Researcher: A phenylalanine on a loop marks this site on the target, an S1 motif domain-containing protein from Hymenobacter. The design is a 73-residue minibinder.

The target sequence is: MTTQLAREQLAQAYPCGTNVSGTVTITPQFGVFVQLDGFPDDVLALLEIVHIPNLNYQHYPNDFPIGARIEATVLGWTENSGQVRLTQLNHQNQLLVE

The starting binder is: MIVYLINPNYKKKFDLDDDGSGKMIEGKFVPYPFVDFKLSWKVEGNKLIVTEKRTYKDDPTVDATDVYEFELN

Modelled complex:
Amino acid sequence: MTTQLAREQLAQAYPCGTNVSGTVTITPQFGVFVQLDGFPDDVLALLEIVHIPNLNYQHYPNDFPIGARIEATVLGWTENSGQVRLTQLNHQNQLLVE
Amino acid sequence: MIVYLINPNYKKKFDLDDDGSGKMIEGKFVPYPFVDFKLSWKVEGNKLIVTEKRTYKDDPTVDATDVYEFELN
């Protein structure tokens, strides 16, 4: 069981913007859980469907079978360093007001 | 008020209401009923801050929030 201190140390080592790789473990409707390389098994990482580029949801999760390798970027950590949130998107956003 | 969030991967259209609420009216998953998009917004100084919360039917407890900040000029 990963301690809160160990989770906080991981969050410091893997902040927003860090590139990571891992293995798909489960694919609920809202996204892909990933076992990140070198992370404890009880530290969950989620690649939410809105953060997958070019996702055809009609075929989801066909491109993410259990055991598949994926690459992503750390978007951030949830409250109290609970989970890793991942993205495969470029987040250089521009606002246009109509 | 209609605003657009644009980047290389997506374009989203938001309808922001006077009470600080709003909704996404165009986006990749807007037509799919398994996900609900709720927006709130505020202005702090010279910044517009938009919070996008998503609720999924298969797990409504998922912490699914994105925050966007924009300079107003």

How do they meet?

Modeller: Every structure and effect described here is a prediction, with no binding measurement behind it. That phenylalanine, target F30, lies against binder Y56, D59 and V62. Elsewhere, the binder's first strand pairs with the target's C-terminal segment through backbone hydrogen bonds. Each mutant is made from, and compared with, the best design so far, called the template.

Researcher: What does V50I do, in the binder's fifth strand?

Modeller: Predicted affinity increases, and this mutant becomes the template. Valine has no lasting target contact, while isoleucine, one carbon larger, just grazes target L95. Binder D63 and T65 gain contacts with target T78 and R85, respectively, although binder Y4 loses its hydrogen bond to target E98 and binder R54 approaches the similarly charged R85. Fuller hydrophobic packing may help, but the cause is uncertain.

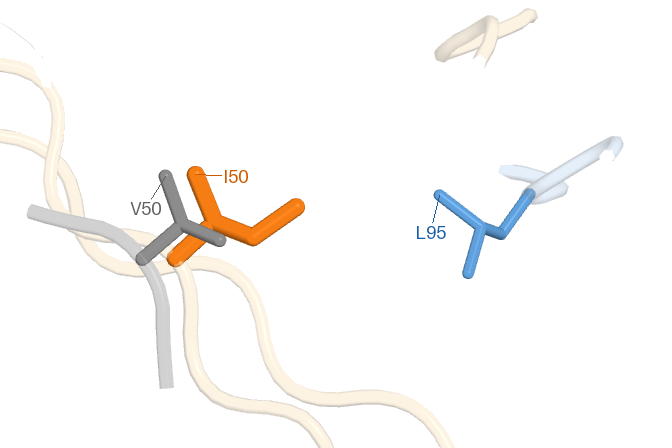
V50I beside target L95, with the old side chain gray, the new one orange and the target blue. These views use one predicted model apiece and draw its polar contacts as dashes; the text follows the consensus of the predictions, so the two can differ.

Researcher: And P31D, in a binder loop?

Modeller: It ranks better, so the template now carries both V50I and P31D. Neither proline nor aspartate keeps a contact with the target, so contacts do not explain the gain. A freer backbone or the added negative charge might contribute.

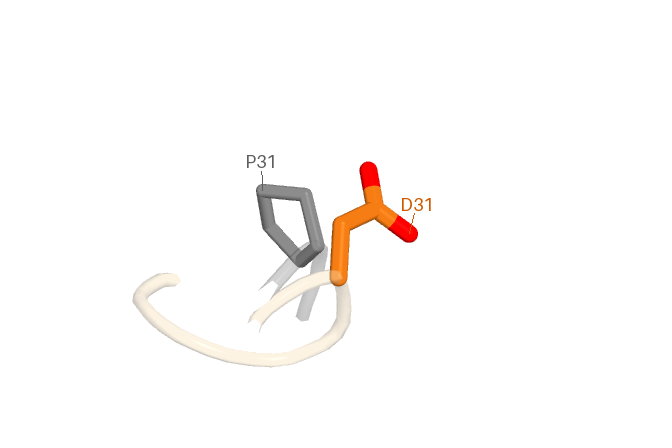
P31D, with no target residue near enough to be drawn.

Researcher: What happens with Y56Q, in the fifth strand?

Modeller: Predicted affinity decreases sharply. Tyrosine rests against target F30 and E48 and hydrogen-bonds to E48. With glutamine, the binder cannot be placed reliably, so its contacts are unknown. Glutamine can form hydrogen bonds, but presumably cannot replace the ring's reach and broad surface.

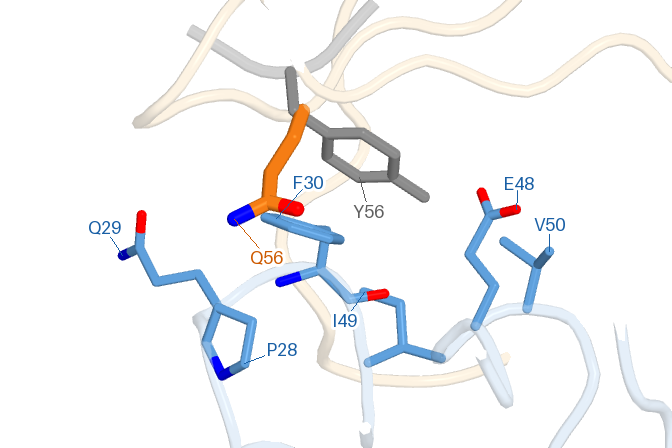
Y56Q overlaid on the template's pose, near target Q29, F30, E48 and I49.

Researcher: How does V3Y fare, in the first strand?

Modeller: It is inferior by the score. Both valine and tyrosine lie against target L95 and V97, and binder I50 even settles closer to L95, so the contacts offer no clear reason. A compact, beta-branched residue may simply suit this strand and its aliphatic neighbours better.

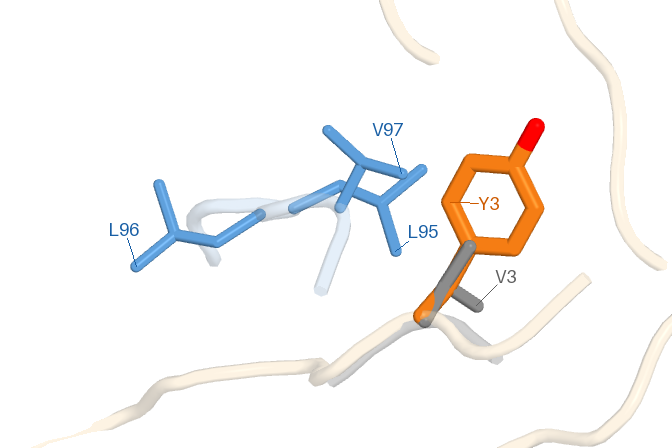
V3Y with target L95, L96 and V97.

Researcher: What about Y10I, in the second strand?

Modeller: This mutant ranks worse. Isoleucine preserves the packing against target L89 but has no hydroxyl to hydrogen-bond with target N93. Binder N9 gains contact with target P53, while binder K28 loses its packing against target L55. Tyrosine's advantage is probably that it serves both a nonpolar and a polar partner.

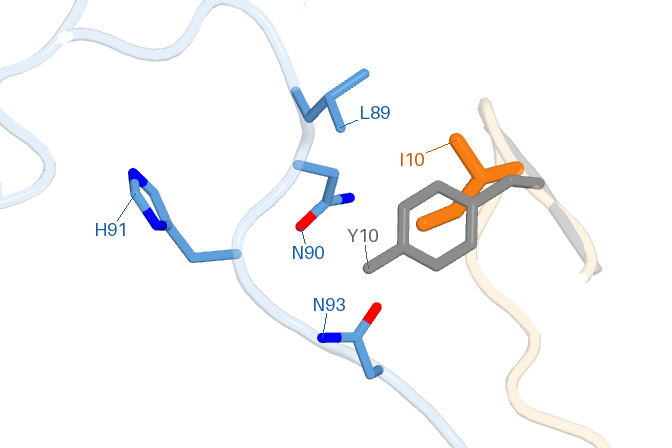
Y10I with target L89, N90, H91 and N93.

Researcher: How does the loop mutation D63N compare?

Modeller: Predicted affinity decreases. Aspartate sits against target T78, and its backbone hydrogen-bonds to target R85. Asparagine keeps neither interaction and only brushes R85. Since the two side chains have similar shapes, the negative charge may be what holds this loop near the arginine.

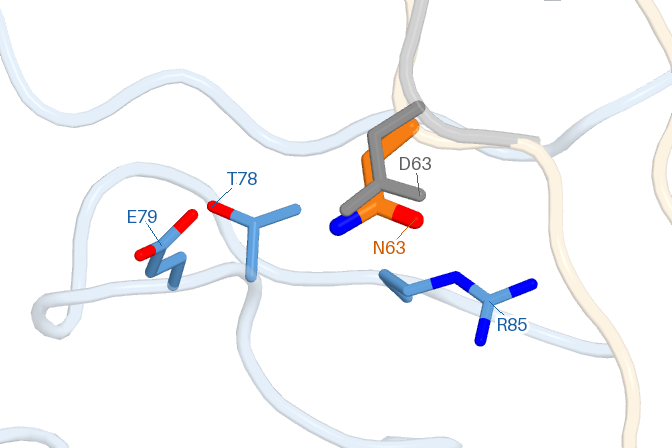
D63N with target T78, E79 and R85.

Researcher: And M1D, at the binder's N-terminus?

Modeller: It ranks worse than the template. Methionine lies against target V97, whereas aspartate finds no stable partner, and binder K28 loses its packing against target L55. A short, charged side chain is probably a poor match for the valine's nonpolar surface.

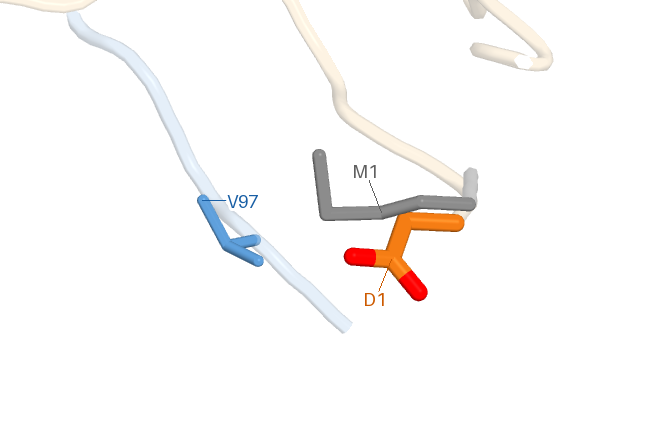
M1D beside target V97.

Researcher: What comes of N7W, in the first strand?

Modeller: The mutant is far inferior by the score. Asparagine hydrogen-bonds to target N93 and to the backbone of target N90 and Q92. Tryptophan retains the N90 bond but merely leans on N93. Binder L5 and Y10 also lose interactions with N93, and binder N9 stops packing against target L89. The large ring seems to disrupt a closely fitted polar network.

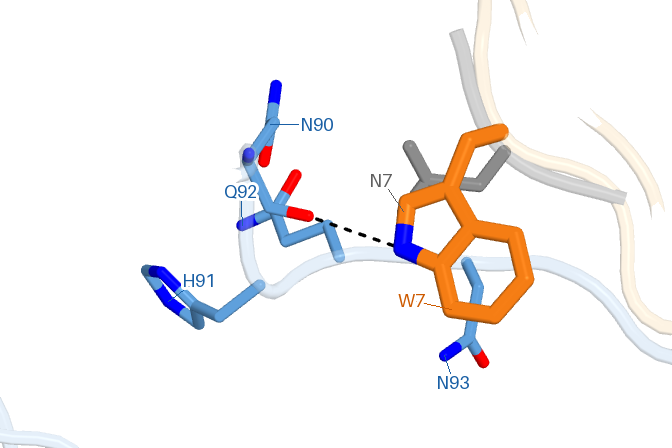
N7W with target N90, H91, Q92 and N93.

Researcher: What is the effect of Y68G, in the sixth strand?

Modeller: Predicted affinity decreases greatly. Tyrosine only skims target N93, glycine has no persistent contact, and binder L48 gains packing against target L95. Such small interface changes hardly explain the result. More likely, removing a large ring and putting flexible glycine in a strand weakens the binder's own fold.

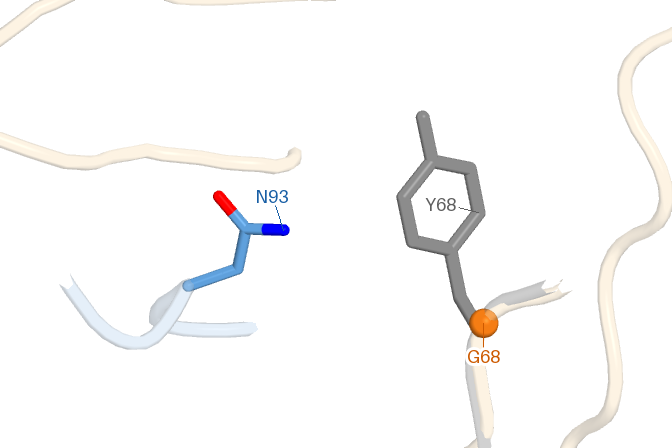
Y68G beside target N93.

Researcher: Where does the loop mutation F34R rank?

Modeller: It ranks far worse. Phenylalanine nestles against target Q29, I49 and Y57, while arginine makes only glancing contact with Q29. Binder F29 and Y56 pick up contacts with target L55 and I49, respectively, without making up the loss. This largely hydrophobic patch appears to prefer a ring to a flexible, charged chain.

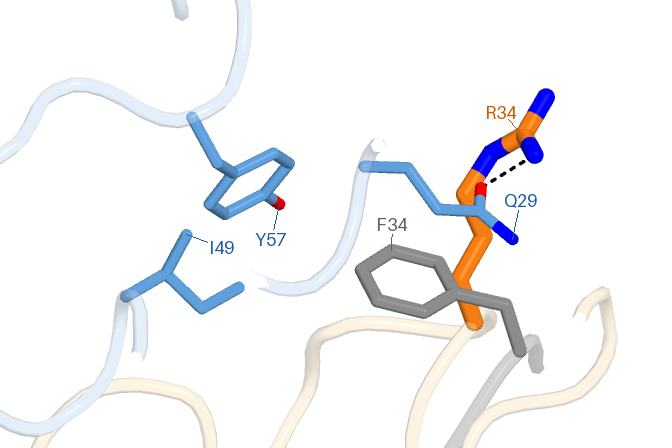
F34R with target Q29, I49 and Y57.

Researcher: Returning to binder position 50, what does I50T do?

Modeller: It brings a large decrease in predicted affinity. Isoleucine's light touch on target L95 disappears, though binder L48 now meets that leucine. Binder K28 and F70 lose packing against target L55 and N93, respectively. All three residues tried here are beta-branched, and their order, isoleucine over valine over threonine, suggests that hydrophobicity matters, perhaps within the binder itself.

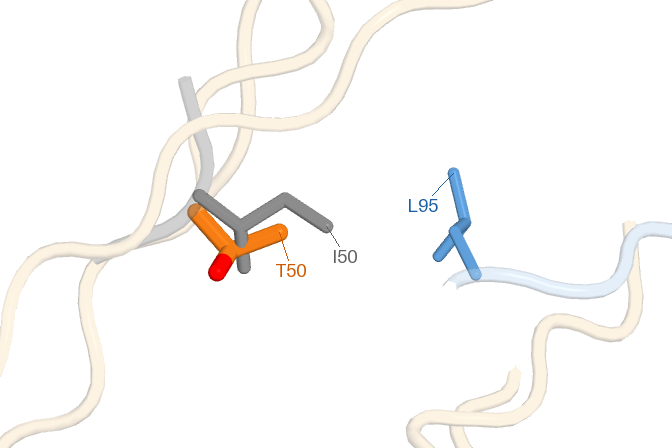
I50T beside target L95.

Researcher: And F70Y, in the sixth strand?

Modeller: By the score, it is inferior to the template. Phenylalanine spans target N93, Q94 and L95, but tyrosine keeps only L95, and the backbone of binder D63 loses its hydrogen bond to target R85. Accommodating the added hydroxyl may shift the ring.

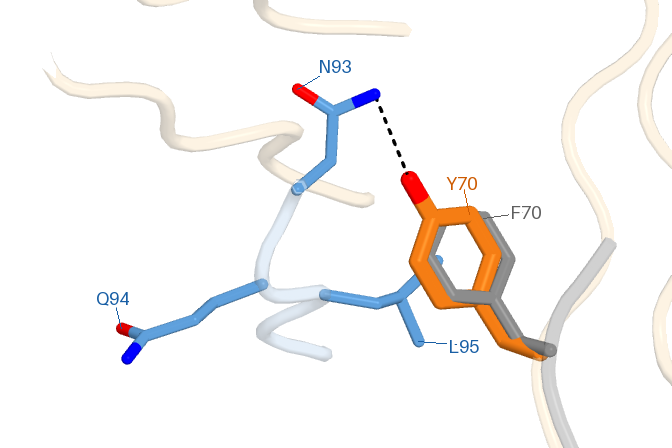
F70Y with target N93, Q94 and L95.

Researcher: How does I6N turn out, in the first strand?

Modeller: Predicted affinity decreases. The backbone hydrogen bond with target Q94 survives, but asparagine loses isoleucine's packing against target L96. This suggests that the paired strands benefit from a hydrophobic side chain in addition to their backbone bonds.

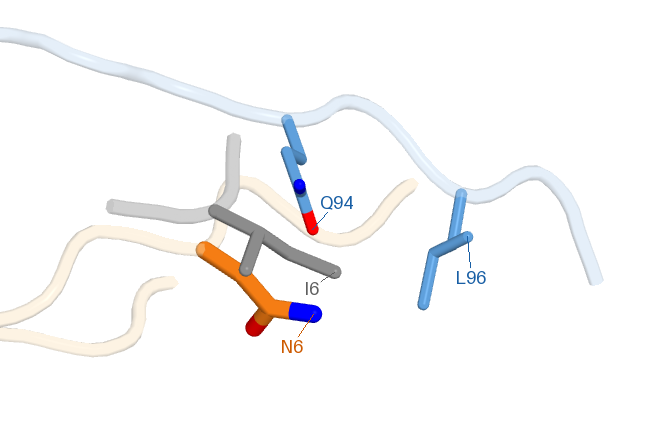
I6N with target Q94 and L96.

Researcher: What about L5F, next to it?

Modeller: That mutant ranks far worse. Leucine contacts target N93, and phenylalanine reaches both N93 and L95. Binder Y4 and D58 also gain packing against target L96 and Q29, respectively. The added contacts leave the drop unexplained, although the bulkier ring might strain the local fit.

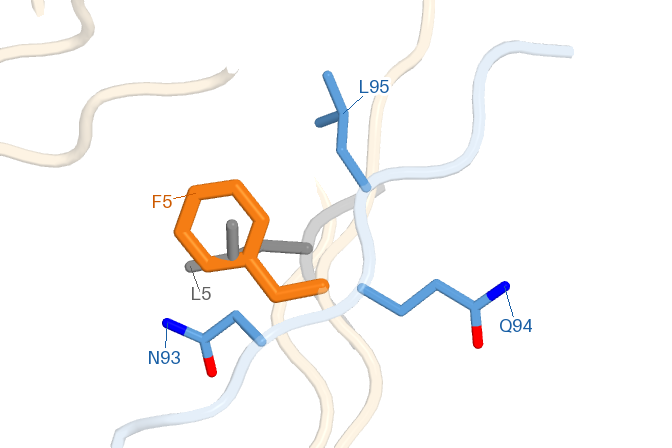
L5F with target N93, Q94 and L95.

Researcher: What does the loop mutation D59E give?

Modeller: Predicted affinity is essentially unchanged, and the template keeps its aspartate. Both acids rest against target F30, so the position seems to tolerate an extra methylene without profiting from it.

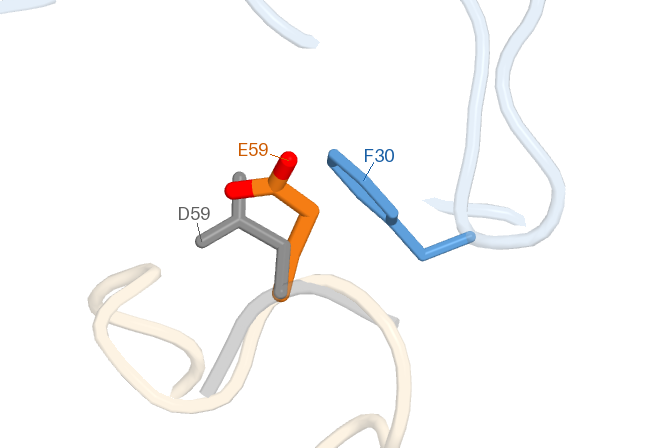
D59E beside target F30.

Researcher: Back at the N-terminus, how does M1W fare?

Modeller: It is inferior by the score. Despite its size, tryptophan scarcely meets target V97, where methionine packs. Taken with M1D, this suggests that the position favors a side chain that is both nonpolar and flexible.

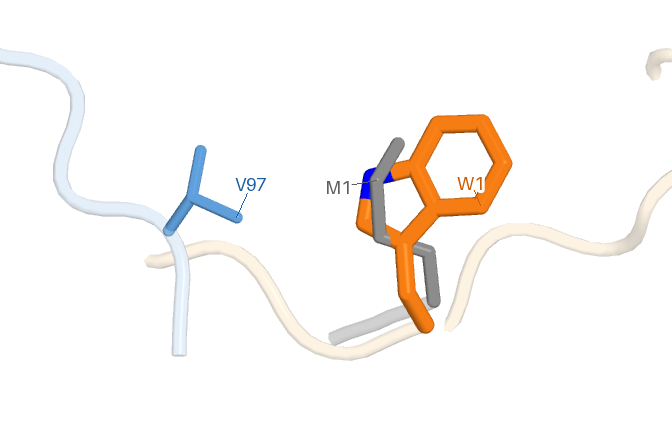
M1W beside target V97.

Researcher: And D59Q?

Modeller: It ranks worse. Glutamine lies against target F30 just as aspartate does, so that contact cannot account for the difference. Because the similarly sized glutamate is tolerated, losing the negative charge is the likely cost, although no salt bridge appears at this position.

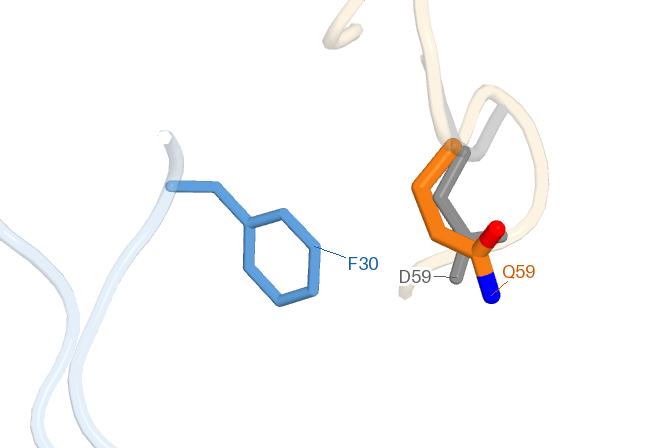
D59Q beside target F30.

Researcher: Which design is best overall?

Modeller: It is the template carrying V50I and P31D, which ranks far better than the starting binder and has a confidently predicted interface.

Its sequence is: MIVYLINPNYKKKFDLDDDGSGKMIEGKFVDYPFVDFKLSWKVEGNKLIITEKRTYKDDPTVDATDVYEFELN

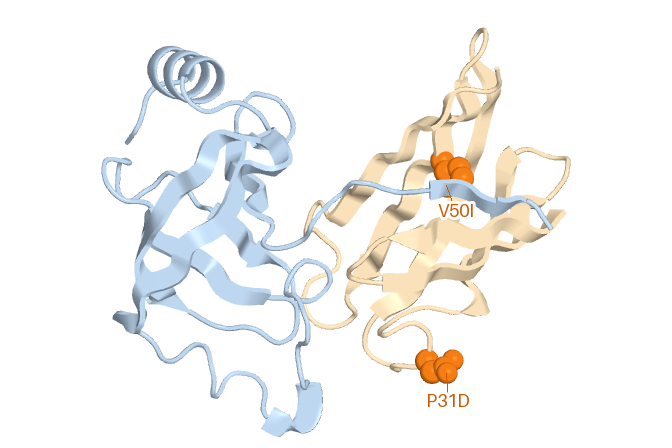
The whole final complex, with the target pale blue, the binder pale orange and the side chains changed by V50I and P31D as orange spheres.

Researcher: What does this target want from a binder?

Modeller: The predictions favor a strand paired with target Q94, L96 and E98, bearing aliphatic side chains such as binder M1, V3, L5 and I6, with F70 alongside. At the target loop around N90 to N93, they favor well-placed hydrogen bonds from the small amide of binder N7 and the hydroxyl of Y10.

On the other patch they favor aromatics: binder F34 against target I49 and Y57, and binder Y56 against target F30 and E48. Binder R54 also forms a salt bridge with E48, though no mutation tests it. Acids do better than the matching amides at binder positions 59 and 63. Positions with little or no target contact matter too, with isoleucine preferred at 50, aspartate at 31 and tyrosine at 68.

The predictions argue against large rings at binder positions 1, 3, 5 and 7, against more polar replacements at 1, 6, 34, 50, 56 and 70, and against glycine at 68. They give no reason to prefer a design merely because it makes more contacts.